The target is the phosphocarrier protein of [Clostridium] aminophilum.

Target sequence: MVTRELTLRNPDGLHIHPSRVLVELVKSHRCSCRLEFKGRDVRMDCVVSLVSQDIRCGDPFLLICDGDDEMEALESITEAVQSGLGDRIDVPSM

Starting minibinder sequence: QRVLAREVERFPDFTATGTLVRRRDERGRIVYYTDIVVTYNDGSRYALRIRMVRRTLREFVRSIREFIARYADEMRELGYDAERNLVRLAQ

Predicted structure:
């Protein structure tokens, strides 16, 4: 099991589109992925679970990967989050 | 916040209502949400707020239809109780 604190960079938060990208990425790995947000465990294999949390630009969360390719998943998800999960992030979060 | 539109979609197993809401975020930017309520034939209800990226009425209607068609059963499975979420979504 490996963990990393990440910060969401999407100006519009973790809405449907970035949530779908994240779910698809998680499903491409051979490990169980979840996140912890404000003390709550959040499934990362369900779009509704992600969009319901109201995670906004600048919010920290703990990524948790546990399984056969957990290090690859951790790095891949980190890069995807830092790149905006398909959204533009070159606008400051202000 | 302002309600801009409401849409009702009927499916074989449930009816969905979407409400397009405009508000300012904490930084003064205009943000669009859709408040969704799904009511199944047995009377159970599930609610969710979704952030919108596109803001036209056509995009609102399309987004509601596509989201509900794909994710209504997930809302039920995860137990997004409309009573609690409708209070949080307060009109």
């Amino acid at each position: 099991m490996v963990t990393r604190e990440l910060t969401l960079r999407n100006p519009d938060g973790l809405h449907i589109h970035p949530s779908r990208v994240l779910v698809e990425l998680v499903k491409s790995h051979r490990c169980s992925c979840r996140l912890e947000f404000k003390g709550r465990d959040v499934r990362m294999d369900c779009v509704v679970s992600l969009v319901s949390q109201d995670i906004r630009c600048g919010d920290p969360f703990l990524l948790i990967c546990d399984g056969d390719d957990e290090m690859e998943a951790l790095e891949s998800i980190t890069e995807a989050v830092q790149s905006g999960l398909g959204d533009r992030i070159d606008v400051p979060s202000m | 916040q302002r309600v801009l539109a409401r849409e009702v979609e009927r499916f074989p197993d449930f009816t969905a209502t979407g409400t397009l809401v405009r508000r300012r975020d904490e930084r003064g930017r205009i943000v669009y949400y859709t408040d969704i309520v799904v009511t199944y034939n047995d009377g159970s209800r599930y609610a969710l707020r979704i952030r919108m990226v596109r803001r036209t009425l056509r995009e609102f209607v399309r987004s509601i239809r596509e989201f509900i068609a794909r994710y209504a059963d997930e809302m039920r499975e995860l137990g997004y109780d409309a009573e609690r979420n409708l209070v949080r979504l307060a009109q």

All structures here, and all verdicts on whether a mutation helps, harms or preserves binding, are computed rather than measured.

## Round 1: Positions 26 and 71

The binder mutations E26->V and Y71->E are predicted to be tolerated, ranking about level with the starting design, which remains the incumbent. Loop residue 26 gives up its salt bridge with target R56. In helix 1, glutamate keeps the tyrosine's contacts with target V47 and V48 but not R20, and binder E74 loses its hydrogen bonds to the target backbone. New contacts may compensate: binder R51 pairs with target D54 and rests against R56, while binder R70 meets target R20.

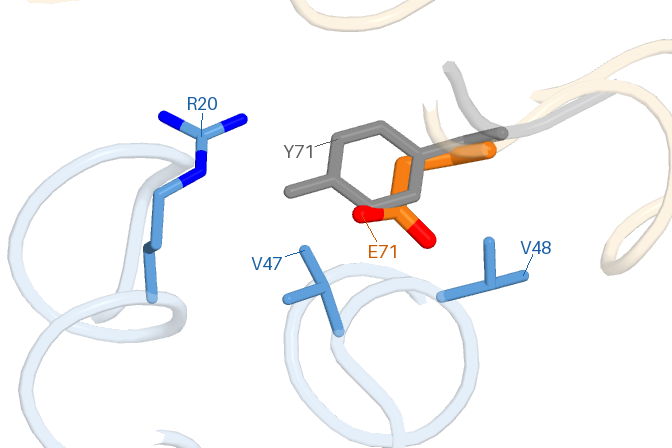
Y71->E beside target R20, V47 and V48, with the old side chain gray, the new one orange and target residues blue. Throughout, dashed lines are the polar contacts of just the one model drawn; the description keeps to bonds found in a majority of the models.

## Round 2: Positions 67 and 78

With F67->L and L78->D in helix 1, predicted binding is far weaker. In the incumbent, F67 lies against target I16, and L78 against target C46, V48 and S49. The variant cannot be placed reliably. A charged aspartate probably suits this largely nonpolar patch poorly, though losing the aromatic ring could also matter.

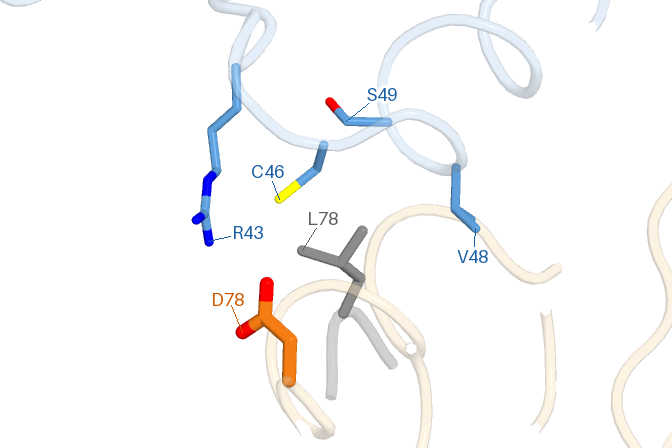
L78->D laid onto the incumbent's pose, with target R43, C46, V48 and S49.

## Round 3: Positions 48 and 74

Combining L48->Y with E74->A gives a much poorer predicted binder. Binder L48, on strand 4, contacts target V51 and S52, while E74 in helix 1 hydrogen-bonds to the backbone of target V47 and V48. Alanine has no side-chain group to make such bonds, and tyrosine may crowd the leucine's site. Either could explain why no dependable arrangement emerges.

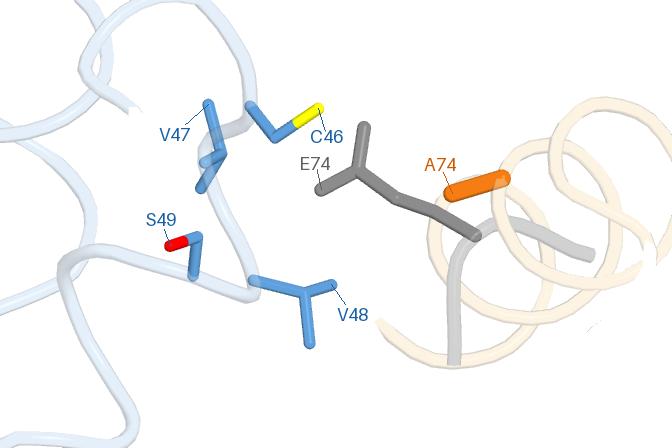
E74->A superimposed on the incumbent's pose, near target C46, V47, V48 and S49.

## Round 4: Positions 27 and 33

The pair R27->N and Y33->E ranks far worse. Loop residue R27 has no lasting contact with the target, and Y33 on strand 3 only grazes target D54 and R56. Glutamate might be repelled by D54, but the variant's placement is uncertain, and such light contacts hardly explain so large a loss.

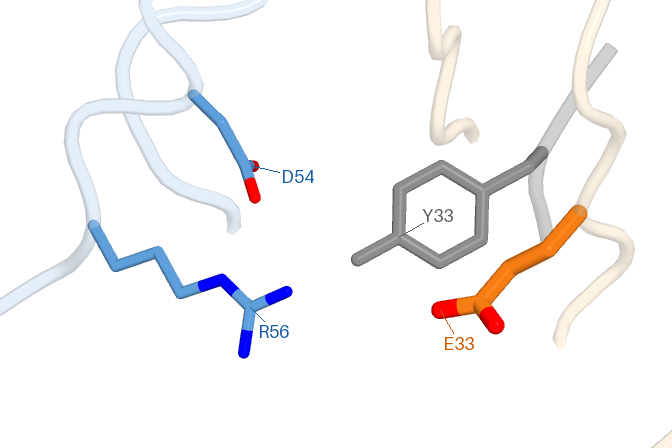
Y33->E with target D54 and R56.

## Round 5: Positions 27 and 48

Together, R27->Q and L48->P are predicted to be damaging. The model cannot settle where the variant sits. R27 has no stable target contact to lose, whereas binder L48 meets target V51 and S52. Proline lacks a backbone amide hydrogen and fits poorly in strands, so distortion of strand 4 is a plausible cause.

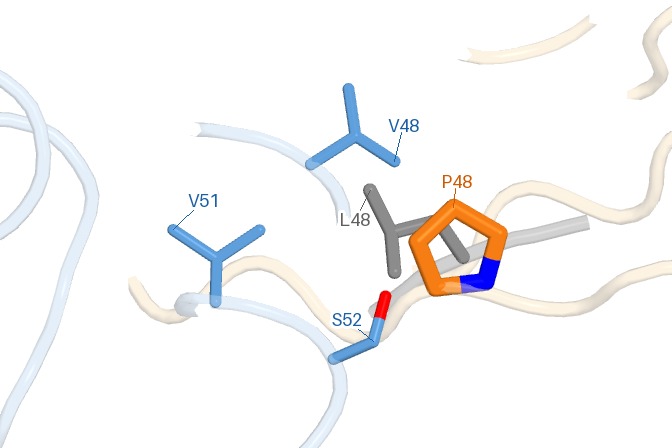
L48->P next to target V48, V51 and S52.

## Round 6: Positions 34 and 56

With T34->V and T56->I, predicted binding is stronger, and this variant becomes the incumbent. Neither position 34 on strand 3 nor loop position 56 steadily contacts the target, before or after. Elsewhere, binder Y71 no longer packs against target R20, though a hydrogen bond links them. The contacts do not explain the gain; exchanging threonines for nonpolar residues may help the binder's own fold.

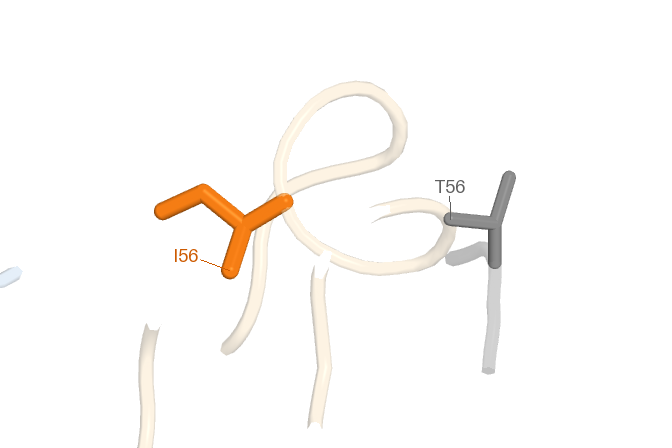
T56->I with the old binder laid onto the new pose and no target residue close enough to draw.

## Round 7: Positions 48 and 49

The strand 4 mutations L48->P and R49->S make the design far less likely to bind, by the model. In the incumbent, L48 now rests against target V48 and S52, and R49 brushes target V51. The variant has no trustworthy placement. As in round 5, proline may disrupt the strand, although here too it comes with another mutation.

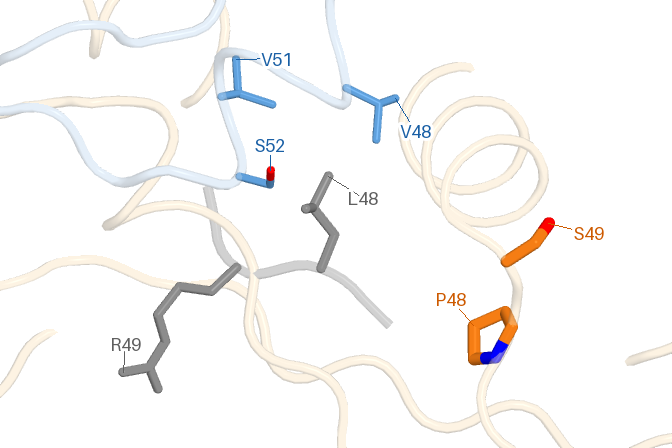
L48->P and R49->S laid onto the incumbent's pose, with target V48, V51 and S52.

## Round 8: Positions 74 and 75

Predicted binding is much weaker after E74->Q and M75->G, and the bound geometry is left unresolved. Both original residues contact target V48, and E74 also hydrogen-bonds to the backbone of target V47 and V48. Those valines begin a helix, where exposed amide groups generally favor a carboxylate over neutral glutamine. Glycine, meanwhile, removes a nonpolar side chain and may loosen the binder's helix.

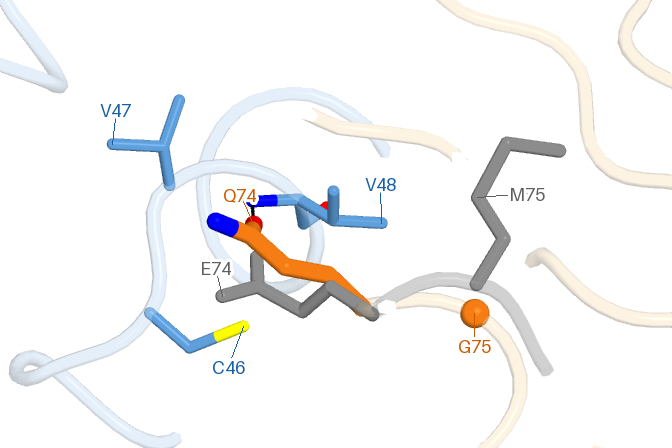
E74->Q and M75->G facing target C46, V47 and V48.

## Round 9: Positions 71 and 75

A variant carrying Y71->V and M75->Q ranks far worse than the incumbent. Y71 hydrogen-bonds to target R20 and covers V47 and V48, with binder M75 also against V48. Valine is short and has no hydroxyl, while glutamine brings a polar amide to a nonpolar surface. Both may weaken the helix's hold, though the variant's position is too uncertain to show how.

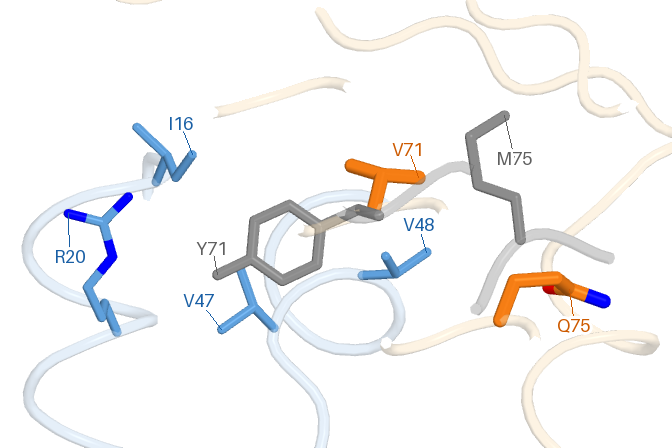
Y71->V and M75->Q near target I16, R20, V47 and V48.

## Round 10: Positions 45 and 84

Combining R45->S with R84->A gives a far better predicted binder, which takes over as the incumbent. Neither position 45 on strand 4 nor loop position 84 holds a steady target contact in either form, yet the binder shifts. Its D81 gains a salt bridge with target R43, its N85 meets target R40, and its E74 packs against target V47. In exchange, binder L78 and Y80 draw back from target V48, and Y80 loses its hydrogen bond to target S52.

Removing positive charge may let the loop approach the target's arginines, but the contributions of the two mutations cannot be separated.

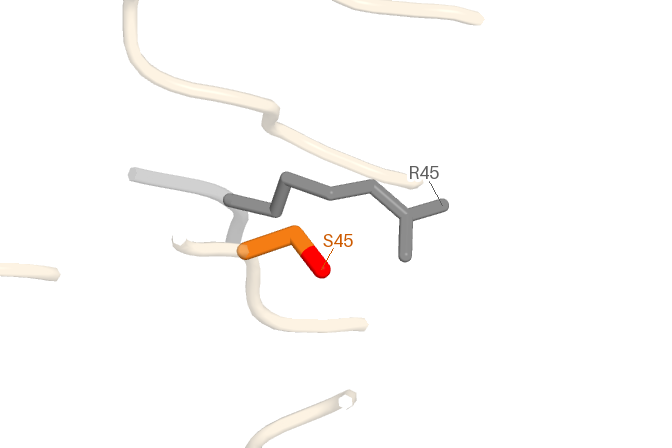
R45->S with the old binder superimposed on the new pose and no target residue within drawing range.

## Round 11: Positions 50 and 71

The mutations I50->V and Y71->L are jointly predicted to be very damaging. In the incumbent, I50 on strand 4 contacts target V51, and Y71 spans target R20, V47 and V48. The model finds no reliable fit for the variant. Both replacements are nonpolar but smaller, suggesting that reach and shape matter at one or both sites.

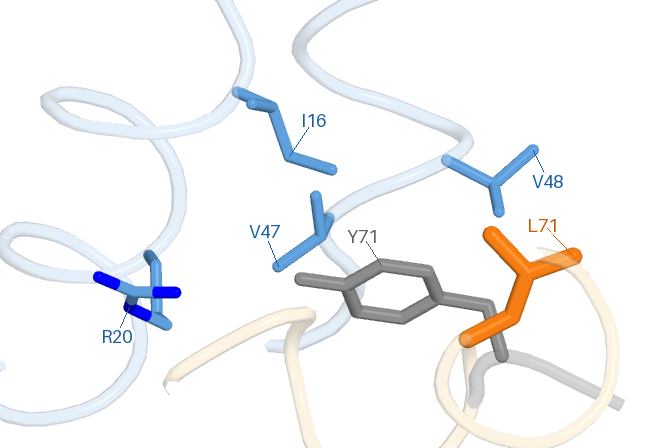
Y71->L with target I16, R20, V47 and V48.

## Round 12: Positions 75 and 78

With M75->Y and L78->W in helix 1, the design ranks much worse. Tyrosine preserves the contact with target V48. L78 lightly touches target R43, C46, V48 and S49, whereas tryptophan skims only S49. Binder E77 gains a salt bridge to target R43, but binder N85 leaves target R40. The bulky rings may fit less snugly than the aliphatic chains they replace.

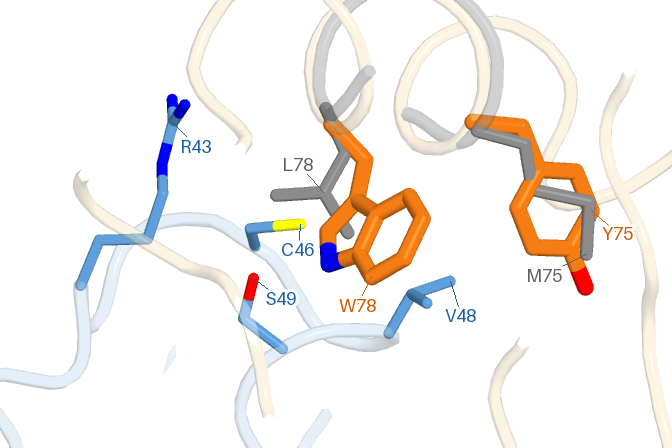
L78->W and M75->Y beside target R43, C46, V48 and S49.

## Round 13: Positions 29 and 48

By the model, R29->W and L48->T leave the design far less likely to bind. Position 29, on strand 3, makes no persistent target contact with either side chain. At binder position 48, leucine's packing against target V48 and S52 dwindles to a glancing touch. Threonine is probably too short and polar to fill the site, though an indirect effect of the tryptophan remains possible.

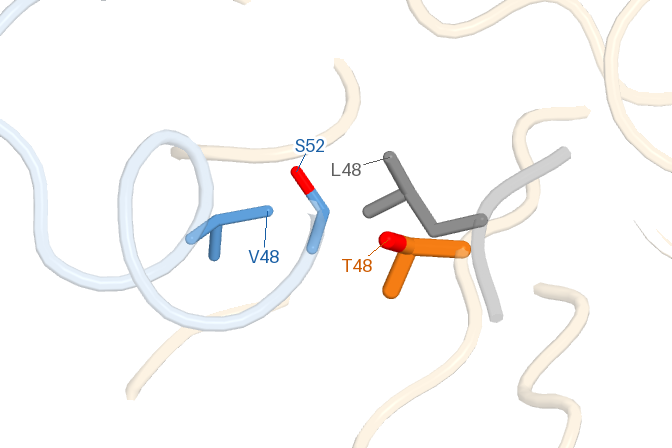
L48->T opposite target V48 and S52.

## Round 14: Positions 35 and 67

D35->E paired with F67->N yields a much poorer predicted binder. Position 35 on strand 3 has no regular target partner before or after, while the small, polar asparagine loses the ring's contact with target I16. The binder shifts, losing its E74 packing against target V47 and its loop contacts with target R40 and R43. Binder E77 pairs with R43 instead, and binder L78 returns to target V48. The phenylalanine may help to orient the helix.

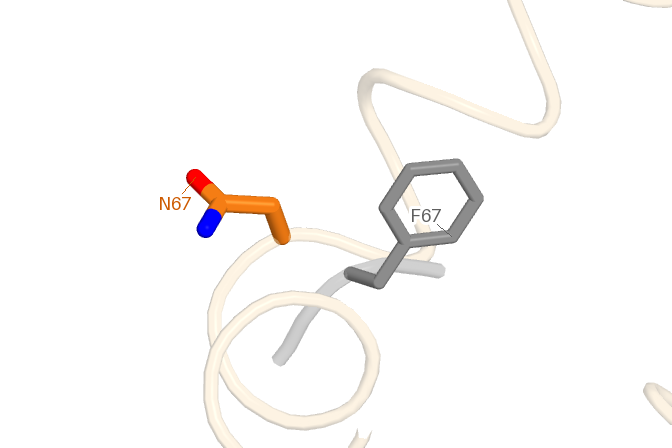
F67->N with the old binder laid onto the new pose and no target residue near enough to show.

## Round 15: Positions 48 and 75

The combination of L48->S and M75->F is predicted to be highly damaging. Serine loses target V48 and only brushes S52, while phenylalanine keeps methionine's contact with V48. Binder E77 gains a salt bridge with target R43 and binder L78 settles against V48, but binder N85 parts from target R40. As in round 13, a small polar residue seems to leave the leucine's site underfilled, although the added ring may share the blame.

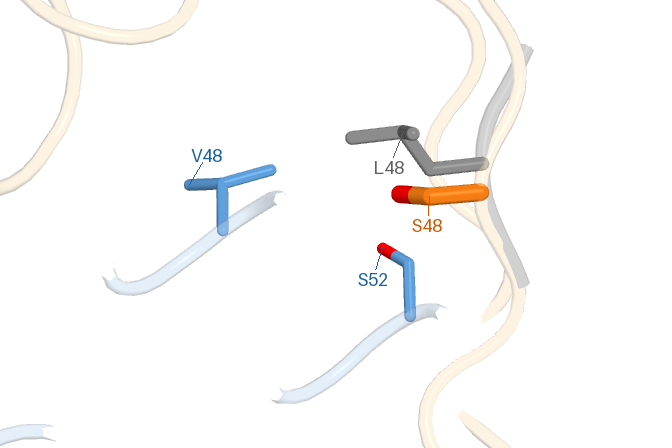
L48->S near target V48 and S52.

## Round 16: Positions 50 and 55

After I50->L and R55->K, predicted binding is far weaker, so the incumbent stands. Leucine still contacts target V51, but lysine in the loop does not keep arginine's salt bridge with target D12, perhaps because of its shorter reach. The binder moves, reversing the contact changes of round 10: its L78 and Y80 return to target V48 and Y80 bonds to target S52, while the contacts with target R40 and R43 and E74's packing against target V47 disappear. Even conservative mutations can rearrange a modelled interface.

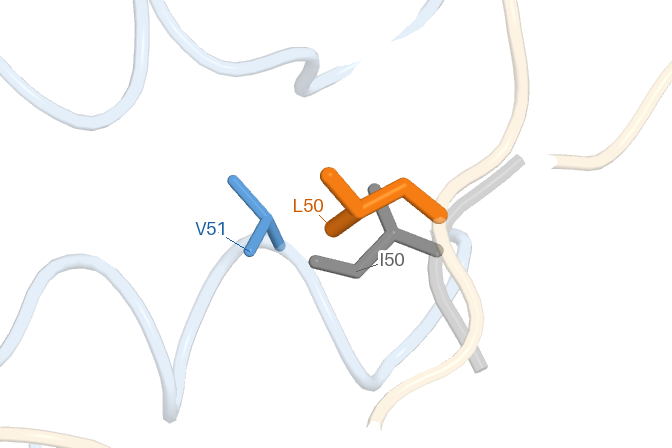
I50->L beside target V51.

## What the predictions favor

The best design carries T34->V, R45->S, T56->I and R84->A. It ranks far better than the start, and its interface is modelled with confidence.

Final sequence: QRVLAREVERFPDFTATGTLVRRRDERGRIVYYVDIVVTYNDGSSYALRIRMVRRILREFVRSIREFIARYADEMRELGYDAEANLVRLAQ

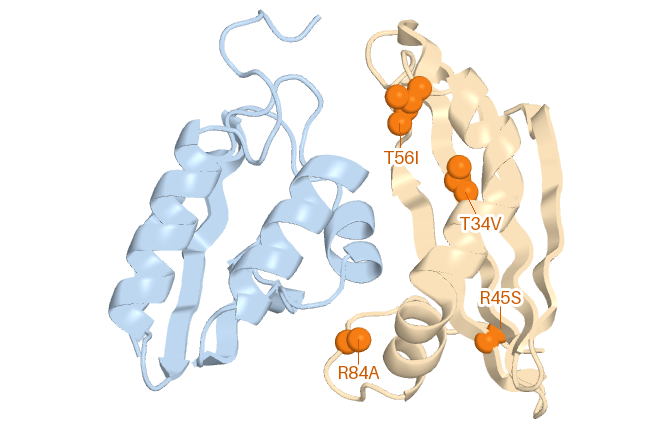
The final complex, with the target pale blue, the binder pale orange and side chains that differ from the start as orange spheres.

The predictions favor well-fitted, largely nonpolar side chains over target I16, V47, V48 and V51. The binder supplies the rings of F60 and F67 at I16, Y71 across R20, V47 and V48, the aliphatic L48 and M75 at V48, and I50 at V51. Polar contacts surround them: the binder's E74 carboxylate meets the backbone of target V47 and V48, its R55 pairs with target D12, its D81 pairs with target R43, and its N85 lies against target R40.

Because mutations come in pairs, preferences at single positions remain inferences. On the binder, the predictions disfavor proline or small polar residues at 48, loss of the ring at 67 or the carboxylate at 74, and aromatic bulk at 75 or 78. Position 71 is less clear, since glutamate is tolerated in one pairing. The predicted gains come from keeping the contact side chains and changing residues outside the interface, with nonpolar side chains at 34 and 56 and small neutral ones in place of arginine at 45 and 84.